The starting design was a 117-residue nanobody directed at the minor tail protein of Nymbaxtervirinae, possibly a single domain of it, and it sat with all three CDR loops against the target's strands and adjoining loops. Every structure and effect described here was computed, not measured.

Target sequence: MAKIESGTGFWLHTPRDVDPRSPSWFNANVGYQIEDGVLRLYFVTTTEHEADKYGNEQTTSNELMAVYGPGGWLKLDFTRGEPQGT

Starting nanobody: QVQLVESGGGLVQAGGSLRLSCAASGIDFYFYMMAWYRQDPGKQRALVARILYRGSTDYDDSVKGRFTISRDNAKNTVHLQMNSLKPEDTAVYYCNAESYTSDDDYWGQGTQVTVSS

Structure prediction before any mutation:
């Protein structure tokens, strides 16, 4: 099973132009998982806290954001930065 | 323009309850993690609770079991139900919205909570 990856912002390229509710760039807190041509995006959050009695200093949670079937997406591009504001 | 407006703060006796509200405008609520932070005099803001779009929550250990964060995505509002209040809960509480589609971070003006003995 593919792991959910996060920590680097990326551009999502799809075959169709624009879903008004789906932006093109996602920041480092969006996770992705690719399995059998299906792309899944996740809202990821990590909370830092004092180390507990087991040494854990972080709690991570995530929720499914979107699923793109095969043919519904083209690539994730990690080489471009956040969109310019102007 | 993005705007976060808090309400519901005030003076309450220890053991009492308050409900904070935050009304958000100018954002697509779907792409935002919402949170409440507190600020004590002379300190940096500290996370109290956060909530993702579909309702996953995380709480500071000091408030677990006493505070409940919730969001109403149809109304673009976030609430913090504060029960069993203690004098150490006295602080300014801030609503926060953190984007998943930019590096932008938004804050309300804050609402004072004062818990008397």
């Amino acid at each position: 099973m593919a792991k959910i990856e996060s920590g680097t912002g990326f551009w999502l390229h799809t075959p169709r132009d624009v879903d008004p509710r789906s932006p093109s760039w996602f920041n480092a807190n969006v996770g992705y998982q690719i399995e059998d041509g299906v792309l899944r995006l996740y809202f990821v959050t990590t909370t830092e806290h004092e180390a507990d009695k087991y040494g854990n200093e972080q709690t991570t949670s995530n929720e499914l954001m979107a699923v793109y079937g095969p043919g519904g997406w083209l690539k994730l591009d990690f080489t471009r930065g956040e969109p310019q504001g102007t | 323009q993005v705007q976060l407006v808090e309400s519901g703060g005030g003076l309450v006796q220890a053991g009492g309850s308050l409900r904070l509200s935050c009304a958000a405008s100018g954002i697509d609520f779907y792409f935002y993690m919402m949170a409440w932070y507190r600020q004590d005099p002379g300190k940096q803001r500290a996370l109290v609770a956060r909530i993702l779009y579909r309702g996953s929550t995380d709480y500071d250990d000091s408030v677990k079991g006493r505070f409940t964060i919730s969001r109403d995505n149809a109304k673009n509002t976030v609430h913090l139900q504060m029960n069993s209040l203690k004098p150490e809960d006295t602080a300014v509480y801030y609503c926060n919205a953190e984007s998943y589609t930019s590096d932008d971070d938004y804050w309300g003006q804050g609402t004072q909570v004062t818990v008397s003995s």

Residues are numbered sequentially along each chain, not by an antibody scheme. In CDR1, Tyr30 lay against target Phe43 and Met65, and Met33 against target Thr45. CDR2 gathered around target Glu63, hydrogen-bonding to it through the backbone of residues 53 to 56, while its Arg50 and Asp58 bonded to target Thr45 and Thr47, respectively. CDR3 held target Asn27 through backbone hydrogen bonds and set Tyr100 against target Asn29, Val30 and Phe43.

In the first trial, the Asp58Asn/Tyr100Ala/Thr101Val variant was predicted to bind far less strongly than its parent, meaning the best design so far. Asp58 had bonded to target Thr47, Thr101 had touched target Phe26, and Tyr100 had covered the patch around target Val30. The variant could not be placed reliably. Removing the aromatic ring was a plausible cause, although the three replacements were not separated.

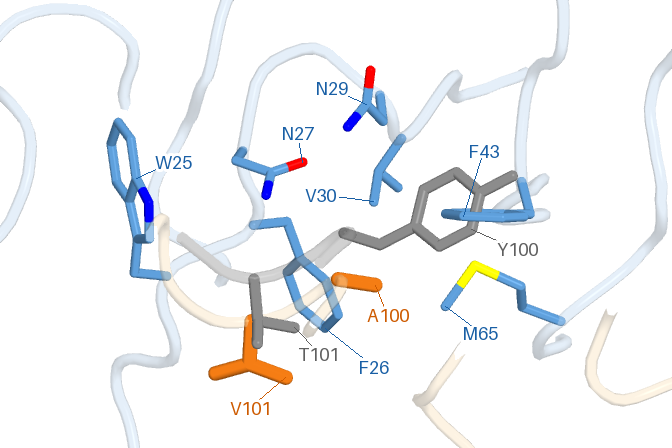
Tyr100Ala and Thr101Val near target Phe26, Asn27, Val30 and Phe43, with old side chains in gray, new ones in orange and target residues in blue. Only one of the repeated predictions is pictured each time, with dashes for its possible hydrogen bonds; the text goes by what most predictions agree on, which may be fewer bonds.

Introducing Leu52Asn/Asp58Ser/Ser102Gly into the starting design sharply lowered its predicted affinity. In the parent, Leu52 rested on target Thr45 and Glu63, Asp58 met target Thr47, and the Ser102 backbone bonded to target Asn27. No dependable binding mode emerged afterwards. A polar asparagine may have been a poor substitute for leucine's nonpolar surface, or glycine may have loosened CDR3.

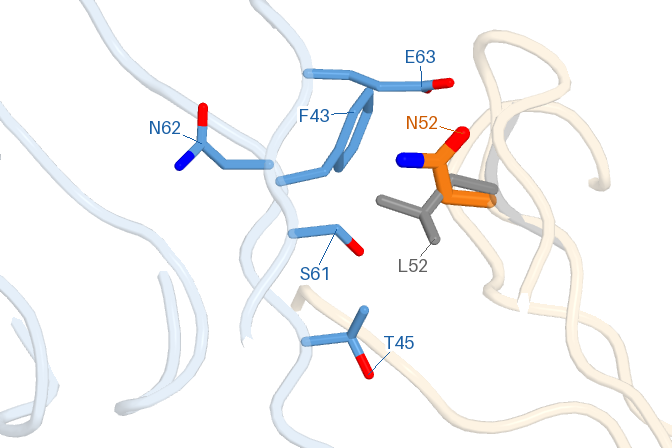
Leu52Asn, overlaid on the parent's pose, near target Thr45, Asn62 and Glu63.

The Ser102Phe mutant was expected to bind much less avidly than the parent. Ser102 had reached target Asn27 through its backbone, which phenylalanine could in principle also do, yet the binder's position became uncertain. This single replacement suggested that the site had little room for a large ring, or that the loop's shape depended on a smaller residue.

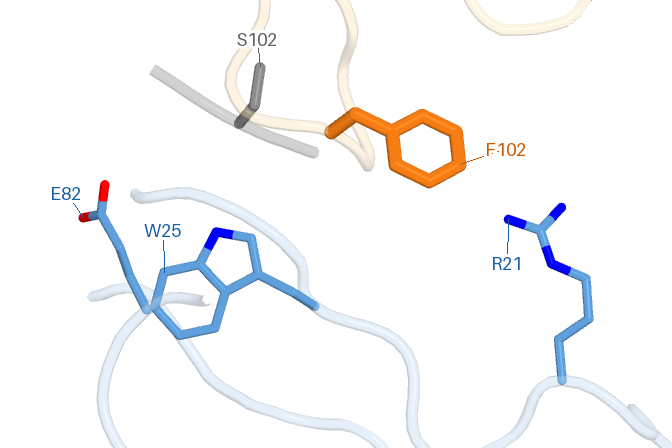
Ser102Phe with target Arg21, Trp25 and Glu82.

Once Tyr53Pro/Tyr100Phe was introduced, the nanobody became a tighter binder in the prediction. Position 53 gave up its backbone hydrogen bond to target Glu63, as proline has no amide hydrogen, and instead leaned on target Phe43. Phe100 kept the backbone pairing with target Asn27 and the ring contacts, losing only the hydroxyl's bond to the backbone of target Val44. Binder Phe31 also reached target Phe43, while binder Tyr30 stopped resting on target Met65. Better nonpolar coverage of target Phe43 may have outweighed the lost bonds. Both replacements were carried forward as the new parent.

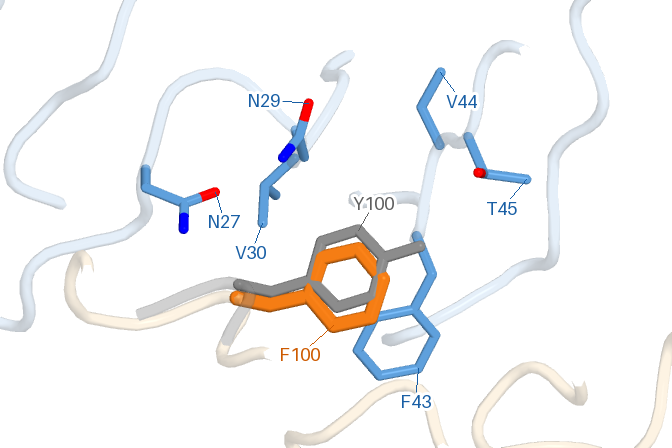
Tyr100Phe among target Asn27, Asn29, Val30, Phe43 and Val44.

When Asp58Gly was tried, it came out ahead of that parent in computed binding. Aspartate had hydrogen-bonded to target Thr47, whereas glycine made no lasting contact. Nearby, binder Arg50 switched its hydrogen bond from target Thr45 to Ser61, and binder Ser56 lost its side-chain bond to target Glu63. These contacts did not readily explain the gain, though removing a carboxylate, which is costly to shield from water, may have helped. Gly58 was kept.

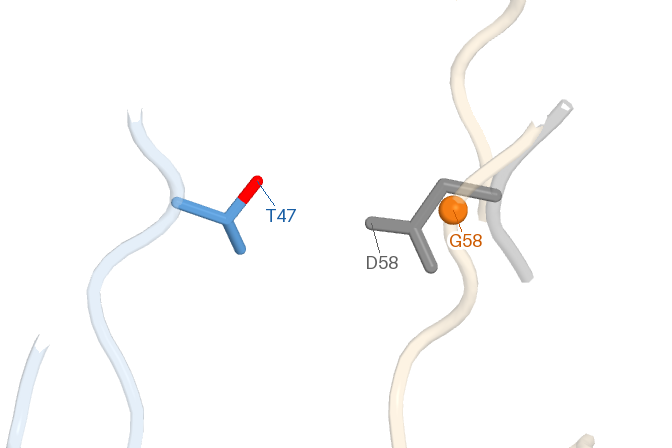
Asp58Gly beside target Thr47.

The Phe31Thr/Ser99Asn/Phe100Ile variant was modelled as binding far less strongly than the updated parent. Both phenylalanines had touched target Phe43, with Phe31 also reaching target Met65, and the Ser99 backbone had bonded to target Asn27. No trustworthy complex was obtained. Exchanging two flat rings for smaller, branched side chains probably stripped cover from the hydrophobic patch, though Asn99 could have contributed.

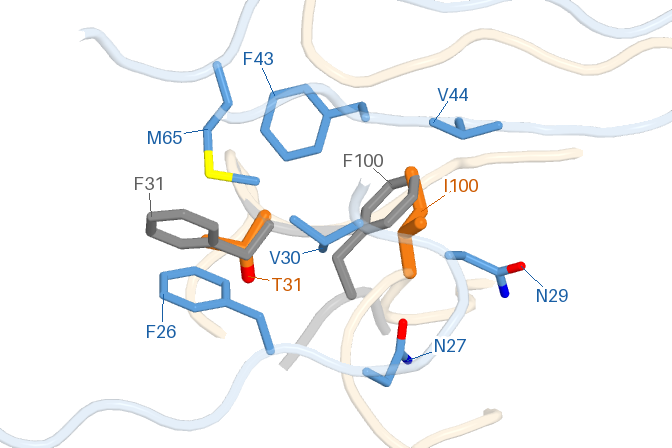
Phe100Ile and Phe31Thr, overlaid on the parent's pose, near target Val30, Phe43 and Met65.

Introducing Ser56Thr left the predicted affinity about where it was. Threonine retained the backbone bond to target Glu63 and added one from its side chain, but lost serine's close fit against that residue. The two small hydroxyl-bearing residues seemed interchangeable here, and the parent kept its serine.

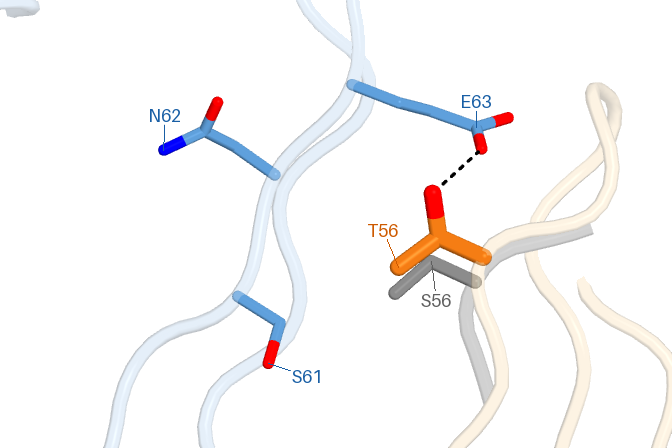
Ser56Thr alongside target Ser61, Asn62 and Glu63.

The Tyr30Arg/Thr101Trp mutant was expected to bind far less avidly than the parent. Tyr30 had lain on target Phe43 and Thr101 on target Phe26, and the mutant's placement was too uncertain to assign new contacts. Either a charge beside the hydrophobic patch or a bulky indole in CDR3 could have been responsible.

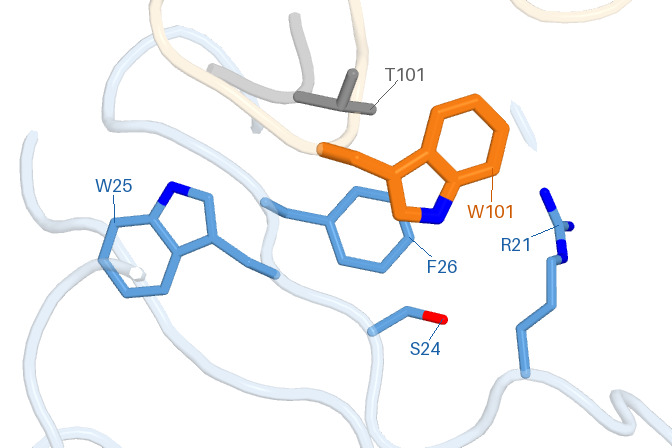
Thr101Trp near target Arg21, Ser24, Trp25 and Phe26.

With Tyr30Gln/Arg50Tyr/Ser56Thr in place, the design was predicted to be a tighter binder. Arg50 had touched target Thr45 and hydrogen-bonded to target Ser61. Tyr50 did both and also lay against target Thr47 and Ser61, its ring offering a broad surface to these short side chains. Gln30 only grazed target Phe43, where tyrosine had rested, and Thr56 added a side-chain bond to target Glu63. Since Ser56Thr alone had been neutral, Tyr50 was a plausible source of the gain, but no variant isolated it. All three replacements passed into the parent.

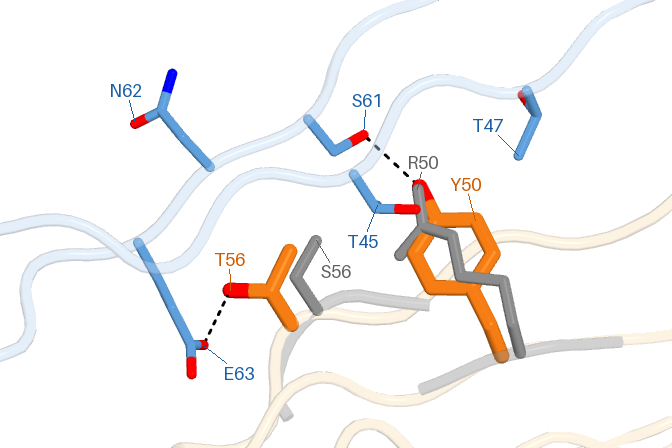
Arg50Tyr and Ser56Thr with target Thr45, Thr47, Ser61 and Glu63.

When Gly55Pro/Ser102Thr was tried, its computed binding fell far behind the new parent's. Gly55 had made a backbone hydrogen bond to target Glu63, whereas Pro55 scarcely reached that residue. Binder Leu52 shifted from target Asn62 toward Phe43, and binder Tyr50 no longer lay against target Ser61. Thr102 preserved the backbone bond to target Asn27. The damage therefore appeared to lie in CDR2, where proline removed a hydrogen-bond donor and may have distorted the turn, although a cost from Thr102 was not excluded.

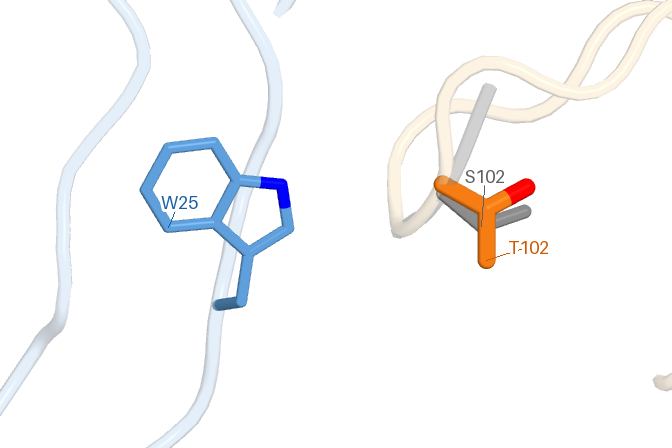
Ser102Thr beside target Trp25.

The Leu52Ser/Arg54Tyr/Phe100Trp variant was predicted to bind much less strongly. In the parent, Leu52 spanned target Thr45, Asn62 and Glu63, while Arg54 lay along target Phe43 and Glu63 and bonded to the backbone of target Leu64. The variant found no convincing position. Serine may have left a gap, tyrosine could hardly copy arginine's flexible reach, and tryptophan may have overfilled the space Phe100 occupied beside target Val30.

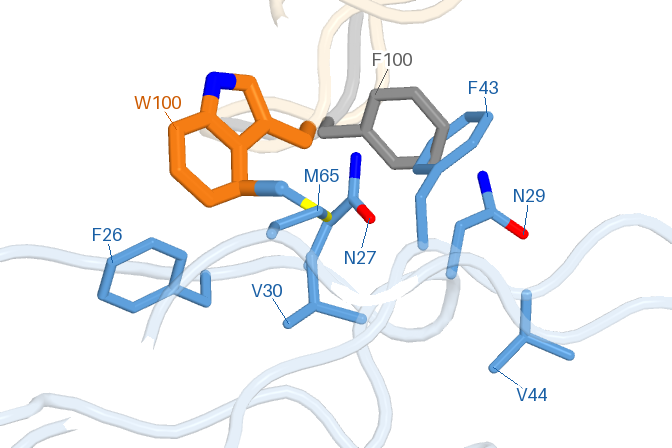
Phe100Trp among target Asn27, Asn29, Val30 and Phe43.

Introducing Met33His/Arg54Lys lowered the modelled affinity. His33 kept methionine's contact with target Thr45 and added a hydrogen bond to it. Lys54 preserved the contacts with target Phe43 and Glu63 but lost the bond to the backbone of target Leu64. Arginine's guanidinium group may thus have offered more than a positive charge, or histidine's new bond may not have repaid the burial of a polar ring.

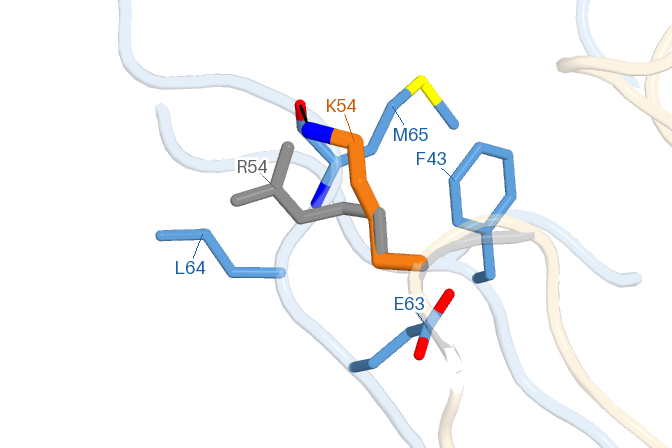
Arg54Lys near target Phe43, Glu63, Leu64 and Met65.

The Phe100Leu mutant was expected to bind far less avidly than the parent. Phe100 had paired its backbone with that of target Asn27 and rested its ring on target Asn29, Val30 and Phe43. With leucine, the complex could no longer be modelled with confidence. Because this replacement came alone, it suggested that hydrophobicity was not enough, and that the site favored the flat ring shared by phenylalanine and tyrosine.

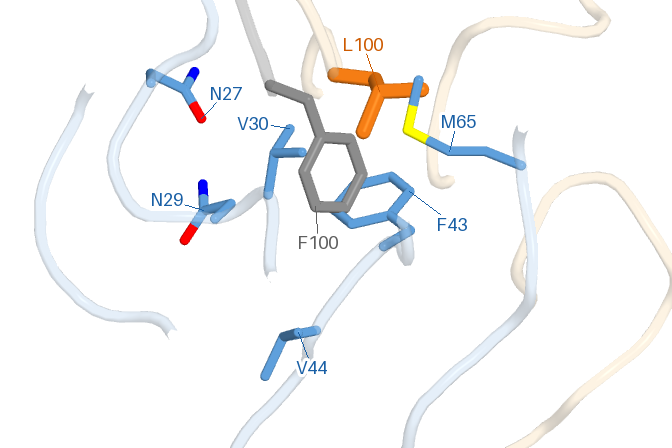
Phe100Leu with target Asn27, Asn29, Val30 and Phe43.

Once Leu52Trp/Pro53Asp/Arg54Phe was introduced, the nanobody became a much weaker binder in the prediction. The three original residues had together covered target Phe43, Thr45, Asn62 and Glu63, and no reliable arrangement took their place. Two large rings may have crowded the turn, while aspartate would have brought a negative charge near both the hydrophobic Phe43 and the acidic Glu63 of the target.

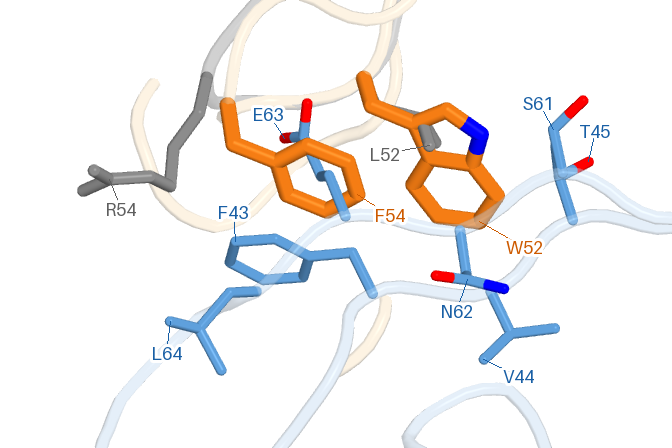
Leu52Trp and Arg54Phe, overlaid on the parent's pose, near target Phe43, Thr45, Glu63 and Leu64.

When Leu52Tyr/Thr56Tyr was tried, it came out far behind the parent in predicted binding. Leu52 and Thr56 had both pressed against target Glu63, the threonine also hydrogen-bonding to it. The variant's contacts could not be established. Tyrosine carries its hydroxyl much farther from the backbone than serine or threonine does, and two such side chains probably did not fit this compact site.

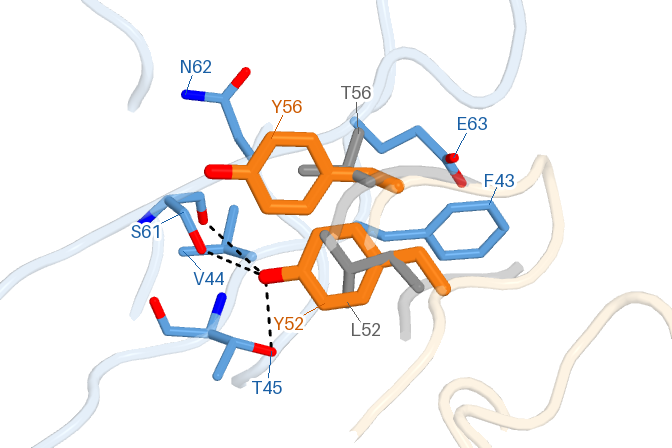
Leu52Tyr and Thr56Tyr near target Thr45, Ser61, Asn62 and Glu63.

The Pro53Ala/Gly55Pro/Phe100Tyr variant was computed to bind far less strongly than the parent. It altered the proline on target Phe43, the glycine bonded to target Glu63 and the ring beside target Val30, and its placement was left in doubt. Tyr100 had been accommodated in the starting design, so suspicion fell more on CDR2, particularly as Pro55 had already accompanied a large predicted loss.

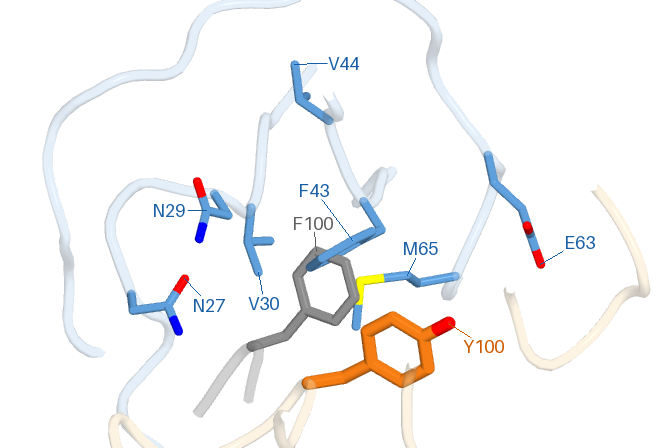
Phe100Tyr among target Asn27, Val30, Phe43 and Val44.

The best design overall came from the ninth trial and carried Tyr30Gln/Arg50Tyr/Tyr53Pro/Ser56Thr/Asp58Gly/Tyr100Phe. It was predicted to bind far better than the starting nanobody, with a confidently modelled interface.

Final nanobody: QVQLVESGGGLVQAGGSLRLSCAASGIDFQFYMMAWYRQDPGKQRALVAYILPRGTTGYDDSVKGRFTISRDNAKNTVHLQMNSLKPEDTAVYYCNAESFTSDDDYWGQGTQVTVSS

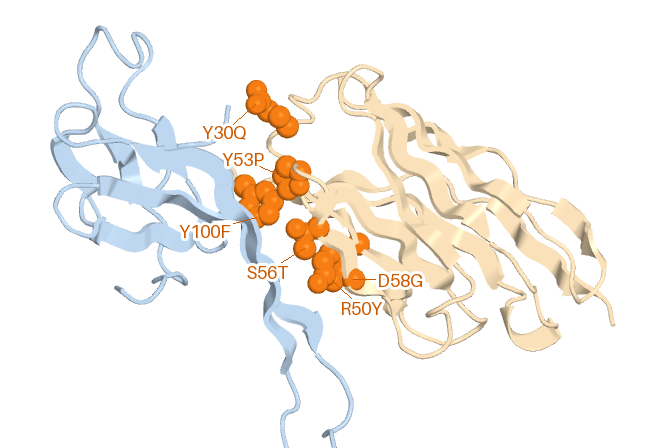
The whole final complex, with the target in pale blue, the binder in pale orange and side chains that differ from the start as orange spheres.

Taken together, the predictions favored a binder that covered the hydrophobic patch around target Phe43 while holding target Asn27 and Glu63 through backbone hydrogen bonds. The cover came from binder Phe31, Pro53 and a phenylalanine-sized aromatic ring at position 100. Around target Glu63, the preferred CDR2 had leucine at 52, arginine at 54, glycine at 55 and serine or threonine at 56. Target Thr45, Thr47 and Ser61 suited a tyrosine at binder position 50, flanked by binder Met33 and framework Leu47, with glycine preferred to aspartate at 58. In CDR3, the small Ser99, Thr101 and Ser102 served along target Phe26 and Asn27, while a possible repulsion between binder Asp103 and target Glu82 went untested.

The clearest things to avoid in the binder were leucine at 100 and phenylalanine at 102, each of which caused a large predicted loss by itself. Proline at 55, small polar residues at 52 and bulky rings at 52, 54, 56 or 101 were also disfavored, though they were seen only in combination with other replacements. Against this target, the predictions appeared to reward close fit and preserved loop shape more consistently than added hydrogen bonds.